A nanobody against a bacterial ABM domain-containing protein

The target, an ABM domain-containing protein: MIITVARVTDLDRFLEIFRTLGAEKRGEHGCRSARVYIDPDDAQRVWSIFDWDEKDYAGFLLDPEIPAIARQLALQGPPVHVDAAIELEA

The starting nanobody: EVQLVESGGGLVQAGGSLRLSCVASGIGANLNGMAWYRQPPGNERDWVATILGDRIKYADSVKGRFTVSRDNAKNTLYLQMNSLEPEDTATYYCWDVRRFIWGQGTLVTVSS

Here is the predicted structure of the unmutated complex.
């Protein structure tokens, strides 16, 4: 599971690219699903949750086409990859 | 805020060498996943090389001539360019693959 947090300048534009060009590229690299959540305290902060193996995500990051897609996402700053502090069985 | 600044560009004769640097600065700056791109005059940016963890990949056009390395103590990414050819003329940019940040670029001109 991969989690990223980013601020966006235009949520509609972000979601448009996220579900089109972004989805195509994620699918090429084995992403199984994606969910976007809007931060309740900041309407321009999005949390993206991906069902994605770390190995396949690393392959995605190596893809040279990513910068052209990222340019279109209306990001207000760098996304942050969020790691689990703890993992428990219930 | 993470910022990337390239340097080391200049004029060089064909067959020559240059080393480019990309310094990452700011809170959270690191070199965990970095890439080099280049933009020839009047053209789109082309991928040159990517380093992610222990993996390094190169575009076919630069394999054997260019080497990517990093010095984590200095937060500096390097591109060693050998056997330069006129078609290597471009503005070279570093890119943070996780943060989607570009540097401002450094111009390399290779004269025949």
């Amino acid at each position: 599971m991969i989690i990223t947090v980013a601020r966006v300048t235009d949520l509609d534009r972000f979601l448009e690219i996220f579900r089109t060009l972004g989805a195509e590229k994620r699918g090429e690299h084995g992403c199984r699903s994606a969910r976007v959540y809007i931060d309740p305290d900041d309407a321009q902060r999005v949390w993206s949750i991906f069902d994605w193996d770390e190995k396949d995500y690393a392959g995605f990051l190596l893809d040279p086409e990513i910068p052209a897609i990222a340019r279109q996402l209306a990001l207000q700053g760098p996304p942050v990859h969020v790691d689990a502090a703890i993992e428990l069985e219930a | 805020e993470v910022q990337l600044v390239e340097s080391g560009g200049g004029l060089v004769q064909a067959g020559g060498s240059l080393r480019l640097s990309c310094v990452a600065s700011g809170i959270g700056a690191n070199l965990n996943g970095m890439a080099w791109y280049r933009q020839p005059p009047g053209n789109e940016r082309d991928w040159v090389a990517t380093i992610l963890g222990d993996r390094i990949k190169y575009a076919d056009s630069v394999k054997g001539r260019f080497t990517v390395s990093r010095d984590n103590a200095k937060n500096t990414l390097y591109l060693q360019m050998n056997s330069l050819e006129p078609e290597d003329t471009a503005t070279y940019y570093c890119w943070d693959v996780r943060r989607f940040i570009w540097g401002q670029g450094t111009l390399v001109t290779v004269s025949s």

The site on the target is largely nonpolar, with Ala58, Leu61, Leu62, Ile66, Pro67 and Ala70 in helices and Pro64, Leu75, Pro78, Pro79 and His81 in loops. The nanobody meets it with CDR2, CDR3 and the framework residues Tyr37, Trp47 and Trp102. Numbering is sequential along each chain, without an antibody scheme.

All structures and outcomes here are computed predictions, unverified by measurement. Each trial alters the best design so far, called the incumbent, and is judged against it.

Trial 1. With R98Y in place, predicted binding falls. Arg98, in the nanobody's CDR3, rests against the target's Leu61 and hydrogen-bonds to its His81. The tyrosine variant has no reliable pose, so its contacts are unknown, but a stiff ring may be unable to serve both partners as a flexible arginine does. The starting design remains the incumbent.

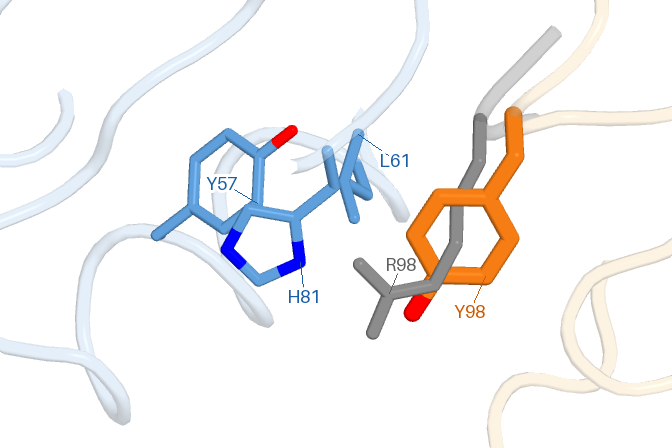
R98Y beside the target's Tyr57, Leu61 and His81, with the old side chain gray, the new one orange and target residues blue. In every panel, a dashed line is a polar contact in that particular model; the text follows the consensus of the predictions, so the two can differ.

Trial 2. The model flags I101P as a possible affinity loss. Ile101 in CDR3 lies against the target's Pro78, and the variant cannot be placed with confidence. Proline shortens the side chain and restricts the backbone, either of which could disturb this contact. Ile101 stays.

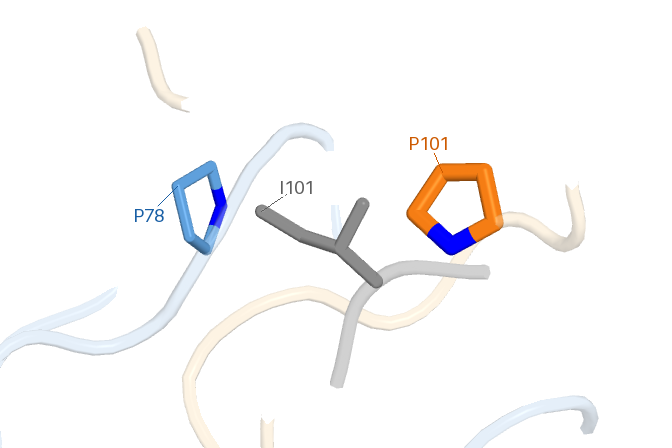
I101P near the target's Pro78, with the variant laid onto the earlier pose.

Trial 3. After L52T, the predicted affinity for the target is lower. Leu52 in CDR2 covers a nonpolar patch formed by the target's Ala58, Leu61 and Leu62. The variant's pose is uncertain, but threonine is shorter and carries a hydroxyl, which probably suits that patch poorly. Leu52 is kept.

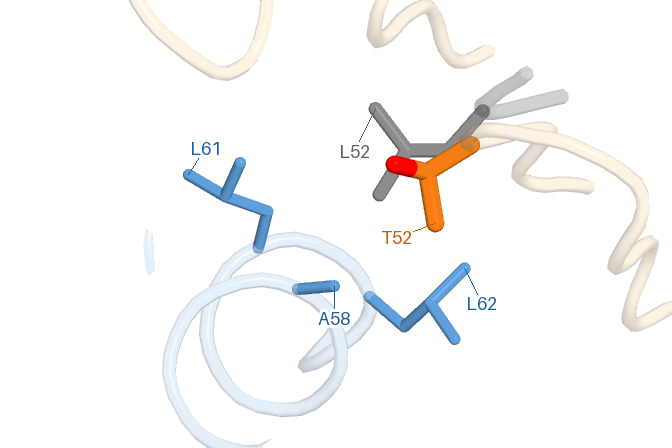
L52T with the target's Ala58, Leu61 and Leu62.

Trial 4. With T50N+R99K in place, predicted binding stays about level. In the incumbent, Thr50 of CDR2 touches the target's Leu62, and Arg99 of CDR3 touches its Pro78. Lysine preserves a long, positively charged side chain, which may make it tolerable. However, no dependable pose emerges, and the effects of the two substitutions cannot be separated. Neither is carried forward.

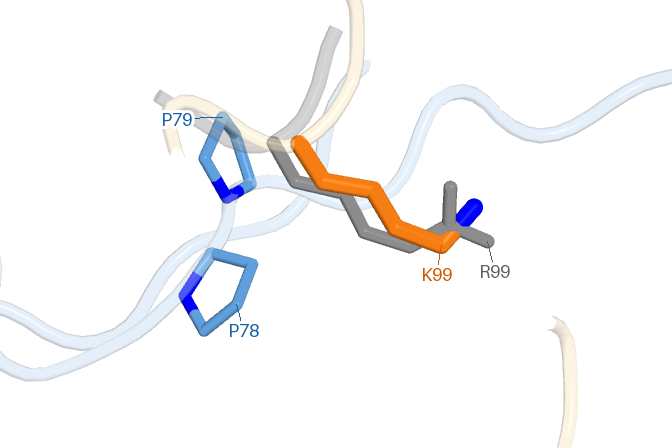
R99K with the target's Pro78 and Pro79.

Trial 5. For V97L, the forecast is a possible loss of affinity. Val97 in CDR3 only grazes the target's Leu61. A longer side chain could in principle close the gap, but the leucine variant has no trustworthy pose, and the contacts do not explain the loss. Val97 remains.

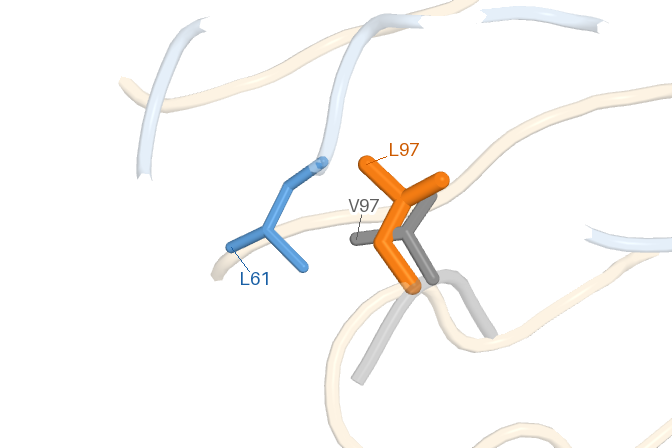
V97L next to the target's Leu61.

Trial 6. After R98F, the modelled affinity is lower. Phenylalanine cannot reproduce the hydrogen bond from the nanobody's Arg98 to the target's His81, and the pose is again unresolved. Since tyrosine also loses despite its hydroxyl, the likelier problem is a bulky ring replacing a long, flexible cation. Arg98 stays.

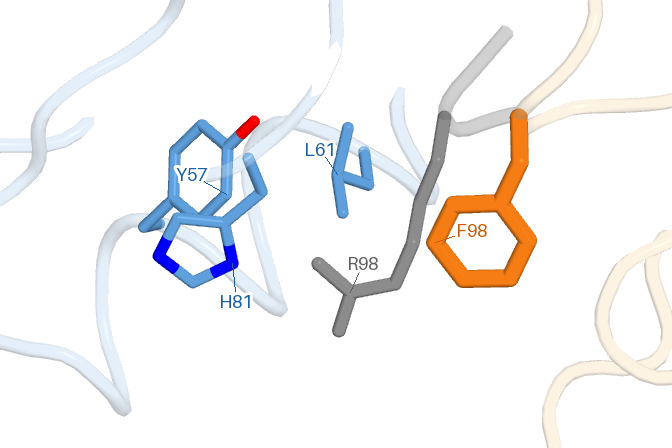
R98F among the target's Tyr57, Leu61 and His81.

Trial 7. With R99N in place, computed binding drops. The nanobody's Arg99 leans on the target's Pro78, whereas the asparagine variant gives no clear pose. Asparagine is both short and neutral, so set beside the lysine of trial 4, it suggests that length or positive charge matters. The incumbent is unchanged.

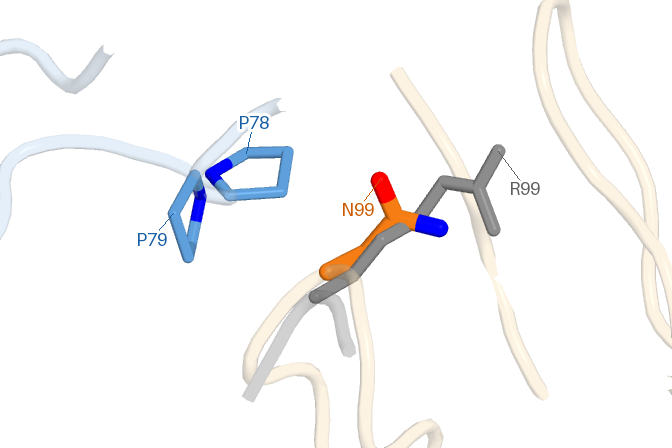
R99N near the target's Pro78 and Pro79, with the variant laid onto the earlier pose.

Trial 8. The model marks F100L as a possible affinity gain. Phe100 in CDR3 contacts the target's Ile66, Ala70, Leu75 and Pro79. Leucine keeps only Ala70 and Pro79, while the nanobody's Val97 now settles against the target's Leu61. The smaller side chain may let the whole loop seat better, so a residue that touches more of the target need not fit best. This variant becomes the incumbent.

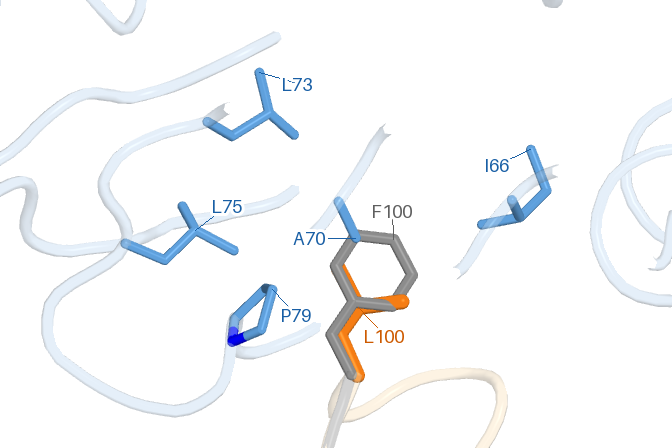
F100L with the target's Ile66, Ala70, Leu73, Leu75 and Pro79.

Trial 9. After W95I, the predicted affinity is much lower. Trp95, at the base of CDR3, lies against the target's Pro67, and the variant cannot be positioned reliably. Aromatic faces pair well with proline rings, and isoleucine, though hydrophobic, offers no such broad, flat surface. That probably accounts for the loss, and Trp95 is retained.

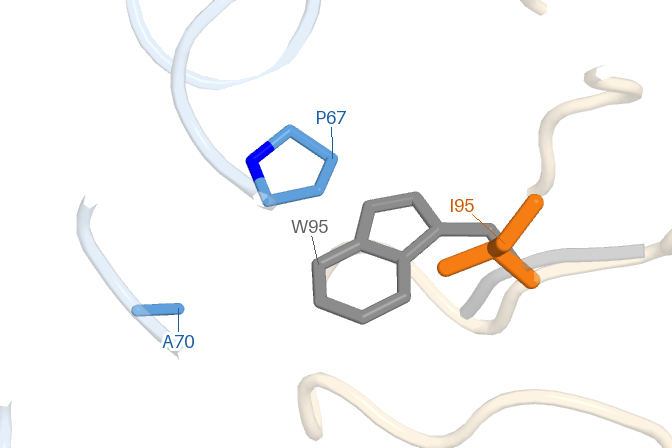
W95I near the target's Pro67 and Ala70, with the variant laid onto the earlier pose.

Trial 10. With R99Y in place, predicted binding falls sharply. An aromatic ring might seem a good replacement for the nanobody's Arg99 against the target's Pro78, yet no credible pose results. Tyrosine is large, so size alone is apparently not enough, and flexibility or charge may count for more. Arg99 stays.

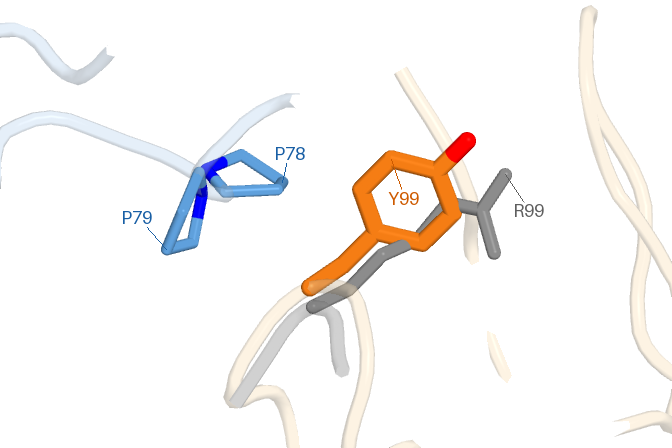
R99Y near the target's Pro78 and Pro79, with the variant laid onto the earlier pose.

Trial 11. R55Q registers in the model as probably neutral for affinity. In the current incumbent, Arg55 of CDR2 only brushes the target's Ala58, Gly59 and Leu62, and glutamine just skims Leu62. Exchanging one loosely engaged polar side chain for another seems to matter little. The substitution is not adopted.

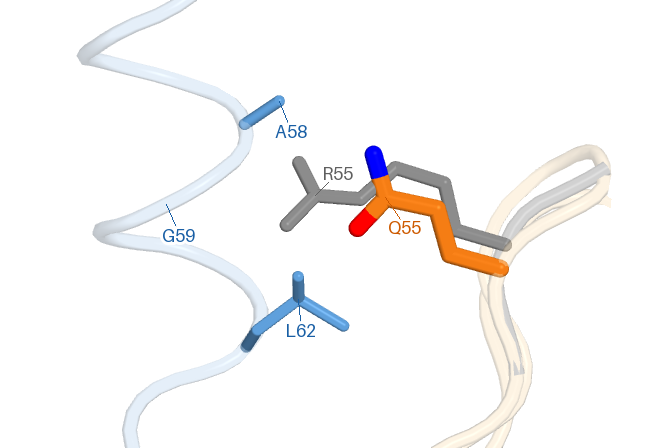
R55Q with the target's Ala58, Gly59 and Leu62.

Trial 12. After R55I, the predicted affinity for the target is higher. Where the nanobody's Arg55 makes glancing contacts, isoleucine packs against the target's Leu62. Glutamine also removes the charge but brings no gain, so the benefit probably comes from giving Leu62 a nonpolar partner. Ile55 joins Leu100 in the incumbent.

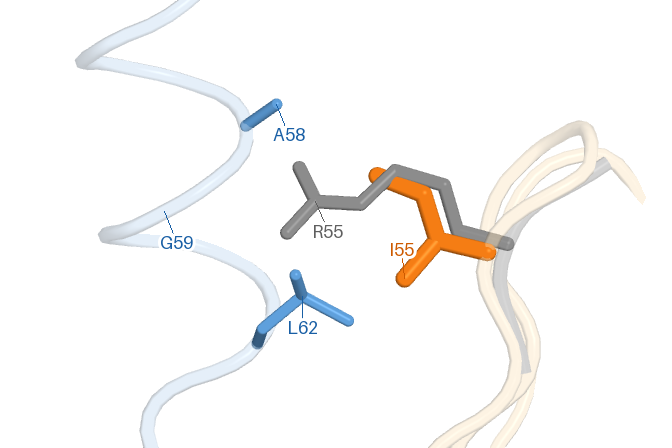
R55I with the target's Ala58, Gly59 and Leu62.

Trial 13. With L52V+L100F in place, modelled binding falls steeply. In CDR2, Val52 keeps the target's Leu61 and Leu62 but no longer reaches Ala58. In CDR3, Phe100 regains the target's Ile66 and Leu75 alongside Ala70 and Pro79. Trials 3 and 8 suggest that both shortening residue 52 and restoring the ring could cost something, but the loss cannot be apportioned. Both leucines are kept.

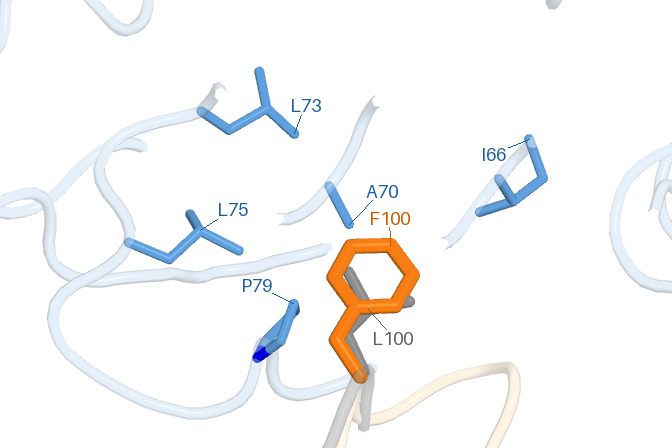
L100F with the target's Ile66, Ala70, Leu73, Leu75 and Pro79.

Trial 14. The forecast for R99E is a possible large loss of affinity. Glutamate reverses the charge of the nanobody's Arg99, and the variant has no reliable pose. Of the replacements so far, only lysine, tested alongside T50N, holds level. This points to a preference for a long cation, although the contact with the target's uncharged Pro78 does not explain why. Arg99 remains.

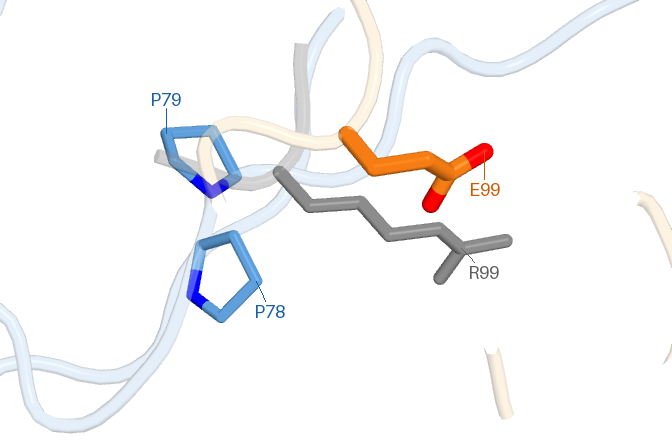
R99E with the target's Pro78 and Pro79.

Trial 15. After L31T+N32D, the computed affinity is higher. Both positions lie in CDR1, and neither touches the target consistently before or after, so contacts do not explain the gain. An indirect effect on loop shape or overall charge is conceivable, but neither substitution can be credited alone. Both enter the incumbent.

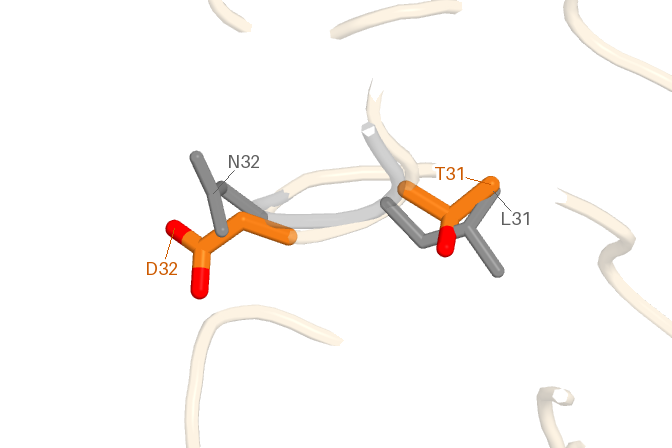
L31T+N32D, with no target residue close enough to be drawn.

Trial 16. With I55W+W95V in place, predicted binding drops a long way. The pair replaces the nanobody's Ile55, which sits on the target's Leu62, and its Trp95, which sits on Pro67. The new pose is uncertain. Trial 9 makes the removal of Trp95 a plausible cause, but this leaves the effect of tryptophan at position 55 unknown. Neither substitution is kept.

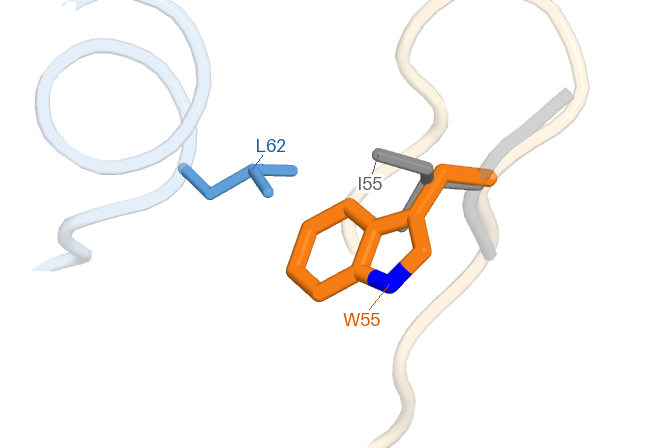
I55W near the target's Leu62, with the variant laid onto the earlier pose.

Trial 17. The model flags V97P as a possible large affinity loss. Like Val97, the proline in CDR3 contacts the target's Leu61, and it adds Leu62, while the nanobody's Leu100 picks up the target's Pro78. Elsewhere, however, the nanobody's Leu52, Ile55 and Arg98 lose their respective contacts with the target's Leu61, Leu62 and His81. Proline probably reshapes the loop and shifts the interface at its neighbours' expense. Val97 stays.

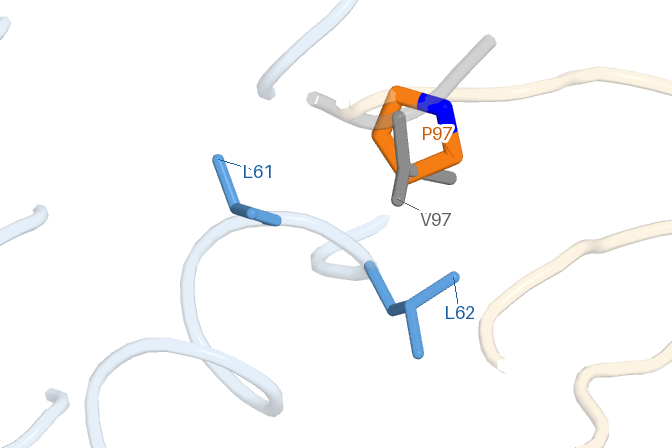
V97P with the target's Leu61 and Leu62.

The best design overall is the incumbent from trial 15, carrying L31T+N32D+R55I+F100L. It is predicted to bind far better than the starting nanobody, and its modelled interface is moderately confident.

The final sequence: EVQLVESGGGLVQAGGSLRLSCVASGIGANTDGMAWYRQPPGNERDWVATILGDIIKYADSVKGRFTVSRDNAKNTLYLQMNSLEPEDTATYYCWDVRRLIWGQGTLVTVSS

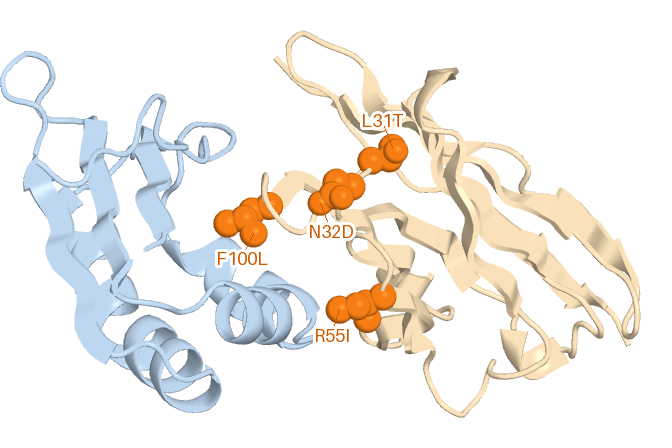
The whole final complex, with the target pale blue, the nanobody pale orange and side chains that differ from the start as orange spheres.

Against this target, the predictions favor well-fitted nonpolar side chains over its leucines and prolines. The target's Ala58, Leu61 and Leu62 are best covered by aliphatic residues on the binder: Leu52, Ile55 and Val97, with Thr50 alongside. The target's Pro67 calls for the broad ring of Trp95, accompanied by Tyr37 and Trp102. The binder's Tyr37 also hydrogen-bonds to the backbone of the target's Pro64, and Trp47 packs against that proline, though these framework positions are untested.

Toward the target's Ala70, Pro78 and Pro79, the predictions favor leucine over phenylalanine at binder position 100, and isoleucine at 101. They also favor long, positively charged side chains at 98, against the target's Leu61 and His81, and at 99, against its Pro78. Thr31 and Asp32 are favored as a pair, for reasons the interface does not reveal.

The predictions argue against shortening the binder's Leu52, replacing Trp95 with a small aliphatic residue, or enlarging Val97 to leucine. They likewise disfavor aromatic rings at 98 or 99, asparagine or glutamate at 99, and proline at 97 or 101.